Interviewer: What is the target?

Designer: A family 3 extracellular solute-binding protein from an unclassified Sphingopyxis, possibly just one domain.

Interviewer: Here is its sequence: MYRPCFRRWITAALIALPLAGCDALPKDPDGTLTAIEARGEIRVAATAPLPPEALRLLDRLQKRTHAISRVETGELEPLLARLDEGGVDLVVAPFRKGTLLETAAALSPPLATSGQGEKAIEWRAAMKNGENRWISVVEASTRDGGDPQ

And the starting 94-residue minibinder: SEEERREKFLERFIGYVYRYVRKVYRSSRSREEAFRKLKRKYKDASDERIDELLDYVEEAERSGDYNPKDVIRRMRRIVEDYLKEEFEFNKKNQ

Where does it sit?

Designer: Its first and fourth helices and a loop cover the target's acidic helix, Leu76 to Glu85, and the stretch from Pro94 to Ala104. All structures and outcomes here are computed, with no experiment behind them.

Interviewer: The first mutant changes the binder's Arg5 to Leu and Lys43 to Pro. Arg5 touches target Ala81 and Arg82 and pairs with Glu85; Lys43 makes a backbone hydrogen bond to Gly98. Would dropping it mean missing a better binder?

Designer: Yes, it's predicted to bind better, and becomes the parent, our best so far. Leu5 rests against target Glu85, and Pro43 against Glu118. Proline may stiffen the loop, but neither substitution is isolated.

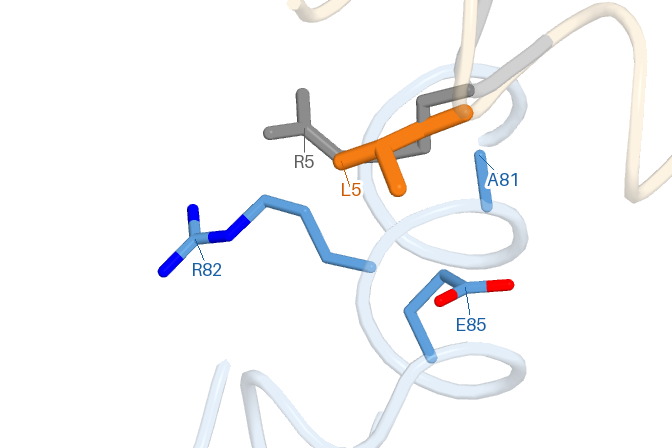
Arg5 to Leu beside target Ala81, Arg82 and Glu85, with the old side chain gray, the new orange and target residues blue. The close-ups each come from a single predicted structure, whose polar contacts are dashed; some don't hold up in repeat predictions, and the text doesn't count them.

Interviewer: In the first helix, Lys8 grazes target Glu85, and Phe13 contacts Leu100, Leu101 and Ala104. True or false: Lys8 to Asp with Phe13 to Leu would favor binding.

Designer: False; predicted binding falls sharply. Asp8 has no lasting contact, and Leu13 reaches only target Ala104. Repulsion between Asp8 and the acidic helix may contribute.

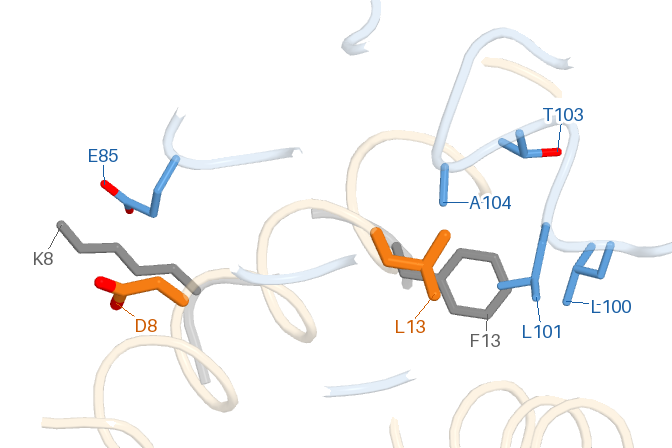
Phe13 to Leu and Lys8 to Asp, with target Glu85, Leu100, Leu101 and Ala104.

Interviewer: Phe9 lies against target Leu80, Ala81, Asp84 and Ala104. The loop's Tyr42 covers target Gly98 to Leu100 and hydrogen-bonds to Glu102. Any penalty from Phe9 to Leu with Tyr42 to Ile?

Designer: Yes, a predicted penalty. Leu9 keeps only target Leu80 and Ala81, and Ile42 only Leu100. Leucine may underfill the space the ring occupied.

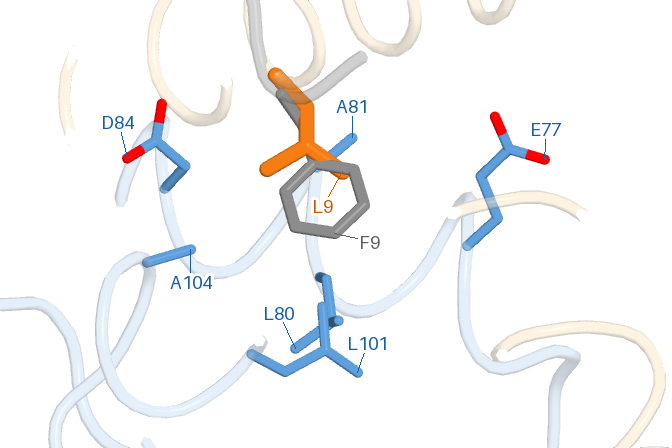
Phe9 to Leu near target Leu80, Ala81, Asp84 and Ala104.

Interviewer: Arg12 forms salt bridges with target Asp84 and Glu85, and the second helix's Lys41 with Glu102. Does Arg12 to Leu with Lys41 to Arg push affinity up or down?

Designer: Far down, in the model. Arg41 keeps its bridge, while Leu12 merely touches target Asp84. Losing the charge beside two carboxylates is the likelier cause.

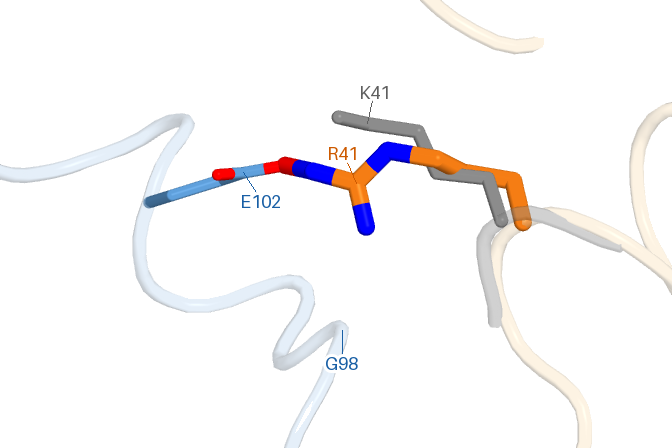
Lys41 to Arg near target Gly98 and Glu102.

Interviewer: Asn90, in the fourth helix, touches target Leu76 and hydrogen-bonds to Thr47 and the Pro94 backbone. Would Asn90 to Phe, plus Phe9 to Leu against the acidic helix, be a gain or a loss?

Designer: A large predicted loss. The binder can't be placed reliably, so contacts are unknown. Phenylalanine can't make those hydrogen bonds and may be too bulky, though Leu9 could share the blame.

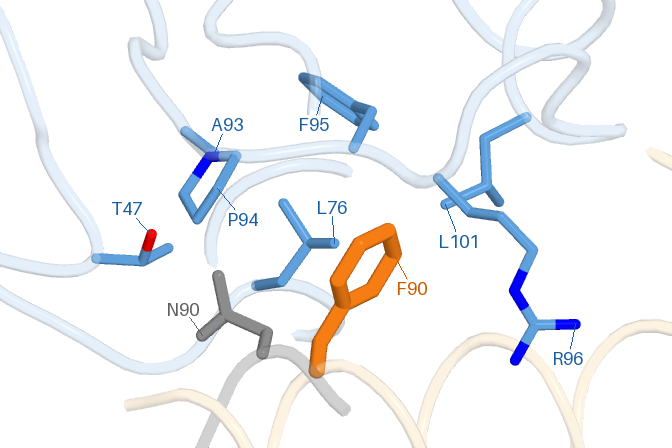
Asn90 to Phe near target Thr47, Leu76 and Pro94.

Interviewer: Glu2 brushes target Pro78, and Tyr42 still covers Gly98 to Leu100. Which way does binding move for Glu2 to Ile with Tyr42 to Gly?

Designer: Computed binding hardly moves. Ile2 finds no regular partner, and Gly42 only skims target Lys97 and Gly98. The tyrosine seems dispensable, perhaps because the binder's Tyr20 now reaches target Leu100.

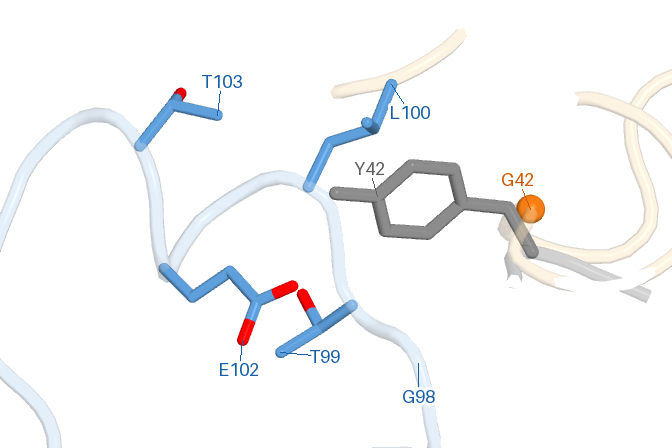
Tyr42 to Gly beside target Gly98 to Thr103.

Interviewer: Next is Phe9 to Tyr alone, where the ring meets target Leu80, Ala81, Asp84 and Ala104. Would skipping it cost us a better binder?

Designer: No, predicted binding declines. Tyr9 keeps the first three but loses Ala104. In this parent, the hydroxyl may shift the ring unfavorably.

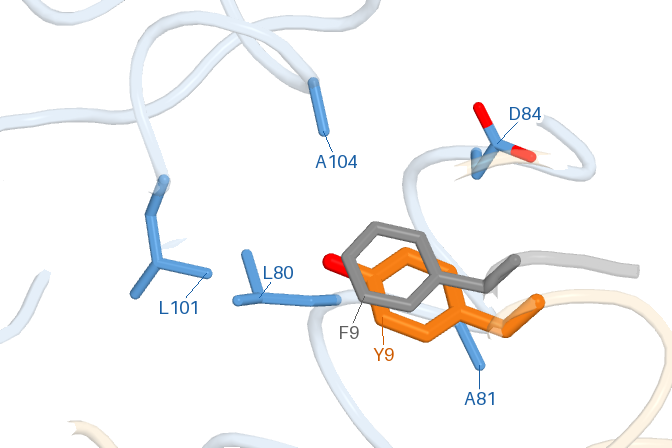
Phe9 to Tyr near target Leu80, Ala81, Asp84 and Ala104.

Interviewer: The fourth helix's Glu86 pairs with target Arg96, hydrogen-bonds to Thr99 and touches Leu101. True or false: Glu86 to Asp helps alongside Tyr42 to Phe, which removes the hydroxyl near target Glu102.

Designer: False; expected binding is about the same. Asp86 keeps those partners, and Phe42 lies on target Thr99, Leu100 and Thr103. A shorter acid apparently suffices.

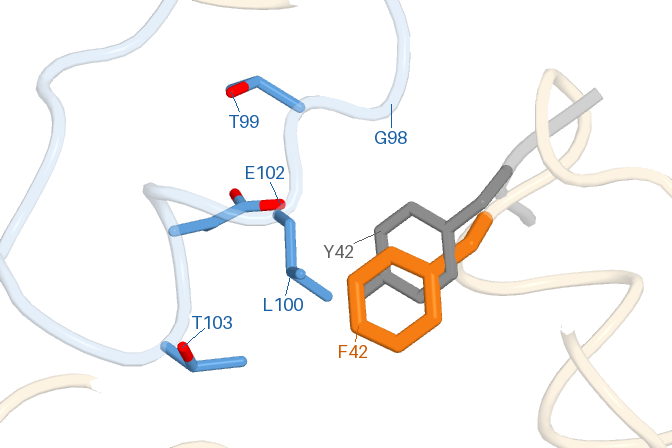
Tyr42 to Phe beside target Gly98 to Thr103.

Interviewer: Phe89, in that same helix, sits against target Phe95, Arg96 and Ile121. Any penalty from Phe89 to Met with Glu2 to Lys, at the edge by target Pro78?

Designer: Yes, the model shows one. Met89 keeps the same neighbors and Lys2 has no stable contact, so contacts don't explain it. A rigid ring may fit better than a flexible chain.

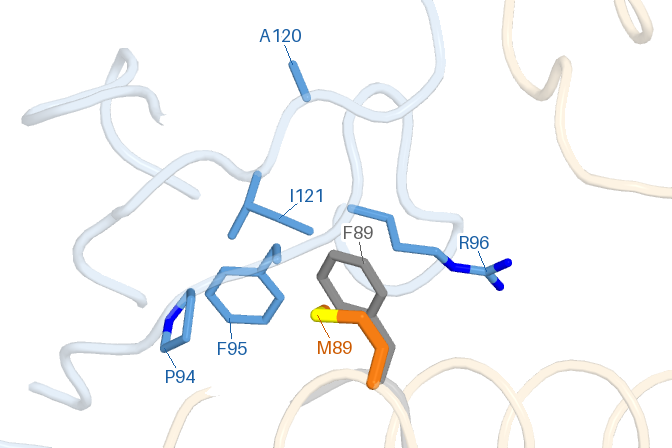
Phe89 to Met near target Phe95, Arg96 and Ile121.

Interviewer: What's your view of Phe13 to Val alone, replacing the ring on target Leu100, Leu101 and Ala104: affinity up or down?

Designer: Neither, the prediction suggests. Val13 touches only target Ala104, while the binder's Leu83 picks up Leu100. The ring seems optional, which casts more suspicion on Asp8 earlier, though leucine and valine needn't behave alike.

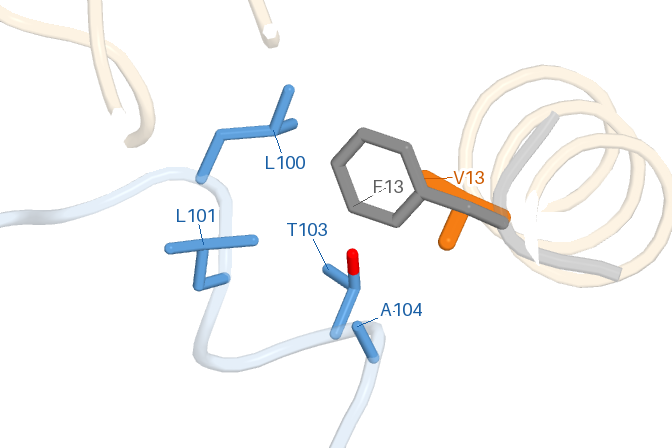
Phe13 to Val near target Leu100, Leu101 and Ala104.

Interviewer: Would Phe9 to Arg, replacing the ring between target Leu80 and Ala104, be a gain or a loss?

Designer: A heavy predicted loss. Arg9 pairs with target Glu85 and keeps Ala81, but leaves Leu80, Asp84 and Ala104. A salt bridge apparently can't repay that lost packing.

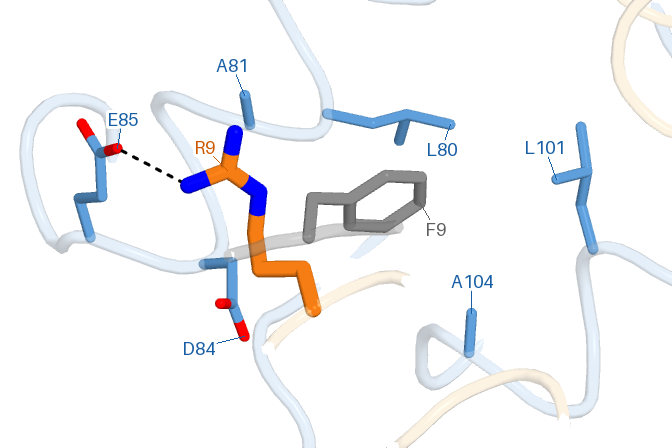
Phe9 to Arg near target Leu80, Ala81, Asp84, Glu85 and Ala104.

Interviewer: Arg6, in the first helix, forms a salt bridge with target Glu77. What direction does binding take with Arg6 to Ile?

Designer: No clear direction is predicted. Ile6 nestles against target Glu77 and Pro78, so packing may make up for the bridge.

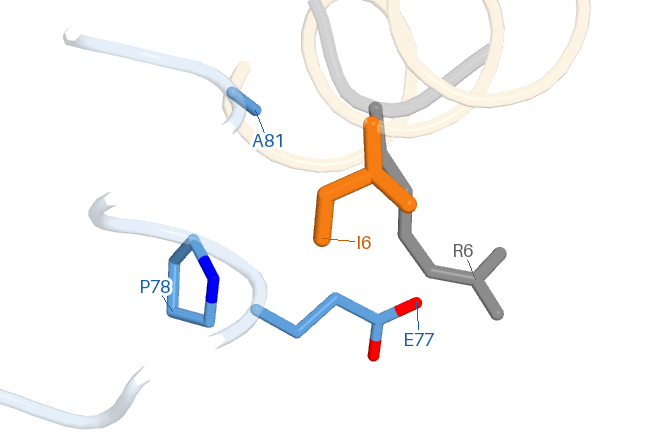
Arg6 to Ile near target Glu77, Pro78 and Ala81.

Interviewer: Now Tyr42 to Trp and Glu86 to Trp, replacing partners of target Glu102 and Arg96 respectively. Would I miss a better binder by omitting this mutant?

Designer: No, modelled binding weakens. Trp42 still hydrogen-bonds to target Glu102. Trp86 contacts Leu76, Phe95 and Leu101 but gives up the Arg96 bridge and Thr99 hydrogen bond, plausibly the greater cost.

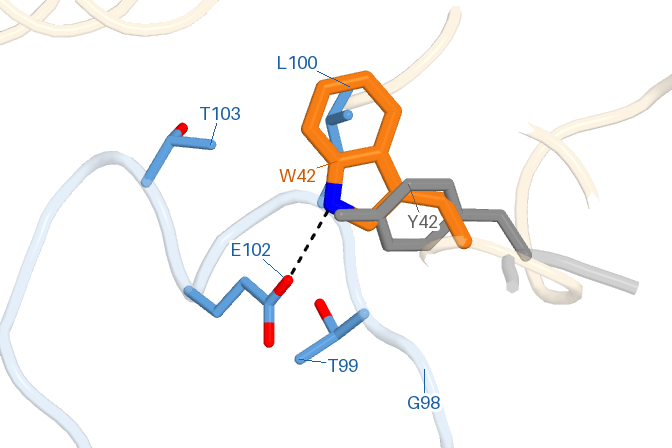
Tyr42 to Trp beside target Gly98 to Thr103.

Interviewer: True or false: Tyr42 to Ile alone, replacing the ring over target Gly98 to Leu100, would favor binding.

Designer: True, by prediction, and this is the new parent. Ile42 sits on target Thr99 and Leu100, while the binder's Val17 gains Leu100, and Leu5 gains Ala81 and Arg82. A compact hydrophobe may let the binder settle better. That also implicates Leu9 in their earlier pairing.

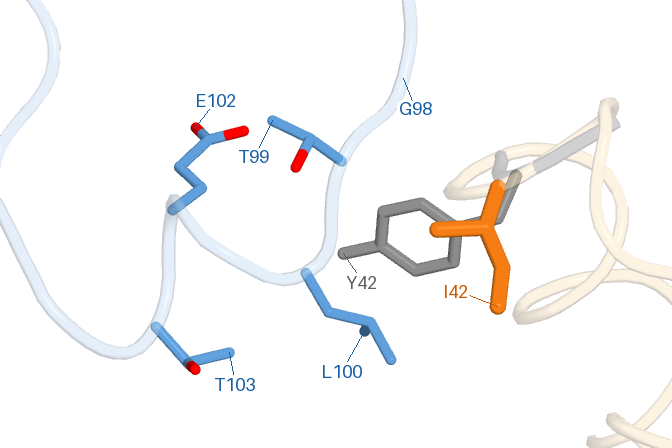
Tyr42 to Ile beside target Gly98 to Thr103.

Interviewer: With Ile42 on target Thr99 and Leu100, and Phe9 still spanning Leu80 to Ala104, is there a penalty for Phe9 to Tyr with Ile42 to Phe?

Designer: Yes, a computed penalty. Tyr9 again misses target Ala104. Phe42 adds Thr103, but the binder's Val17 and Tyr20 lose Leu100. Either substitution could be responsible.

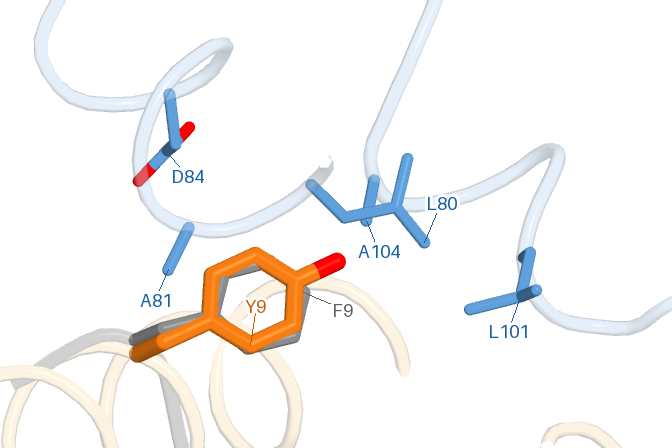
Phe9 to Tyr near target Leu80, Ala81, Asp84 and Ala104.

Interviewer: Leu5 now touches target Ala81, Arg82 and Glu85, beside Phe9's patch. Does Leu5 to Arg with Phe9 to Tyr push affinity up or down?

Designer: Neither, it seems from the model. Arg5 restores its bridge to target Glu85, Tyr9 lacks Ala104, and the binder's Tyr16 gains Asp84. Gains and losses may cancel.

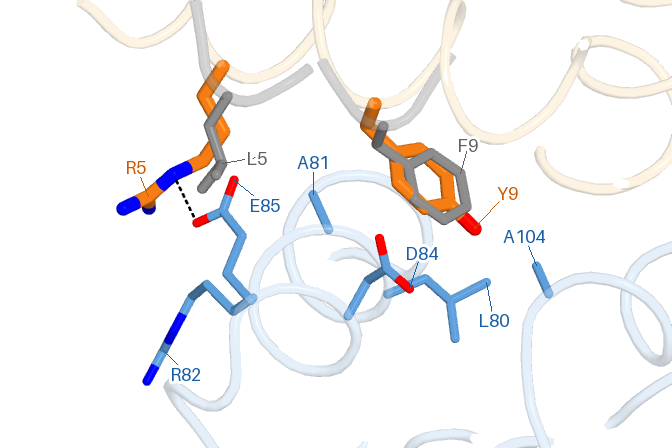
Phe9 to Tyr and Leu5 to Arg, with target Leu80, Ala81, Glu85 and Ala104.

Interviewer: In this parent, Lys8 pairs with target Glu85, and Phe9 holds its usual patch. Is Lys8 to Arg with Phe9 to Tyr a gain or a loss?

Designer: A predicted gain, and both carry forward. Arg8 keeps the bridge, and Tyr9 touches target Leu80, Ala81 and Asp84. The binder's Arg12 adds packing on Glu85, and Tyr16 on Asp84. Arginine's broad charged group may suit these carboxylates, but it's untested alone.

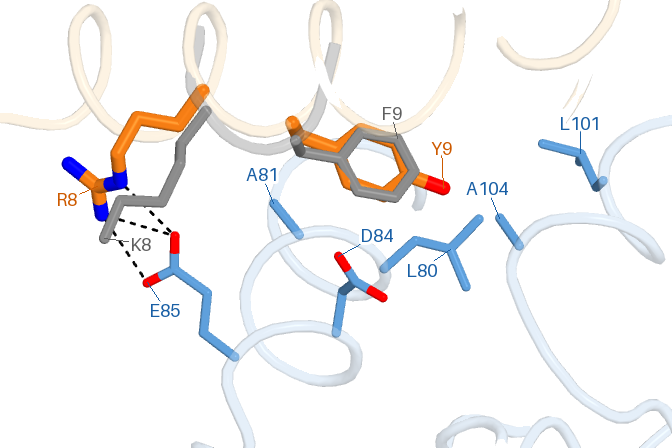
Phe9 to Tyr and Lys8 to Arg, with target Leu80, Ala81, Asp84 and Glu85.

Interviewer: Phe13 still touches target Leu100, Leu101 and Ala104, and Asn90 hydrogen-bonds to Thr47 and Pro94. Which way does binding go for Phe13 to Ile with Asn90 to Val?

Designer: Steeply downward, in the prediction. Ile13 keeps only target Ala104. Val90 stays against Thr47, Leu76 and Pro94 but makes neither hydrogen bond. Since Val13 was tolerated, I suspect losing the asparagine.

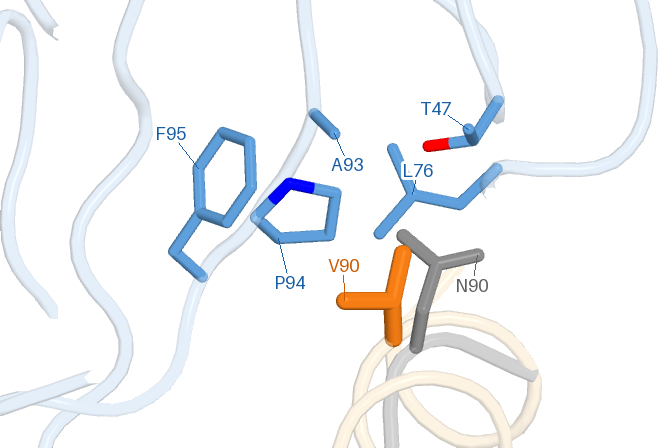
Asn90 to Val near target Thr47, Leu76 and Pro94.

Interviewer: Which design is best overall?

Designer: The one carrying Leu5, Arg8, Tyr9, Ile42 and Pro43. It's predicted to bind far better than the start, with a confidently modelled interface: SEEELRERYLERFIGYVYRYVRKVYRSSRSREEAFRKLKRKIPDASDERIDELLDYVEEAERSGDYNPKDVIRRMRRIVEDYLKEEFEFNKKNQ

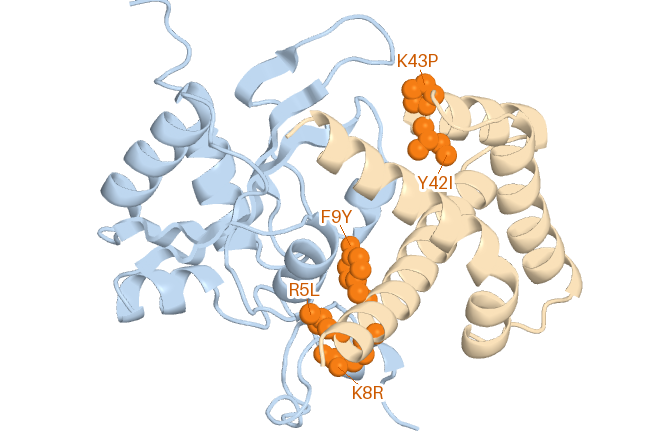
The final complex, target pale blue and binder pale orange, with changed side chains as orange spheres.

Interviewer: So what does this target want?

Designer: The predictions favor positive charge at binder positions 8 and 12, facing target Asp84 and Glu85, and an aromatic ring at 9 against Leu80 and Ala81. Tyrosine there features in an improvement only alongside Arg8. In the loop, they favor isoleucine at 42 over target Leu100, with Pro43 retained. In the fourth helix, they favor an acid at 86 for target Arg96, phenylalanine at 89, and asparagine at 90 for Thr47 and Pro94, though that evidence comes from paired substitutions.

Binder position 6 tolerates isoleucine, and 13 valine. The predictions argue against leucine or arginine at 9 and, less directly, against an acid at 8 or hydrophobic replacements at 12, 86 and 90.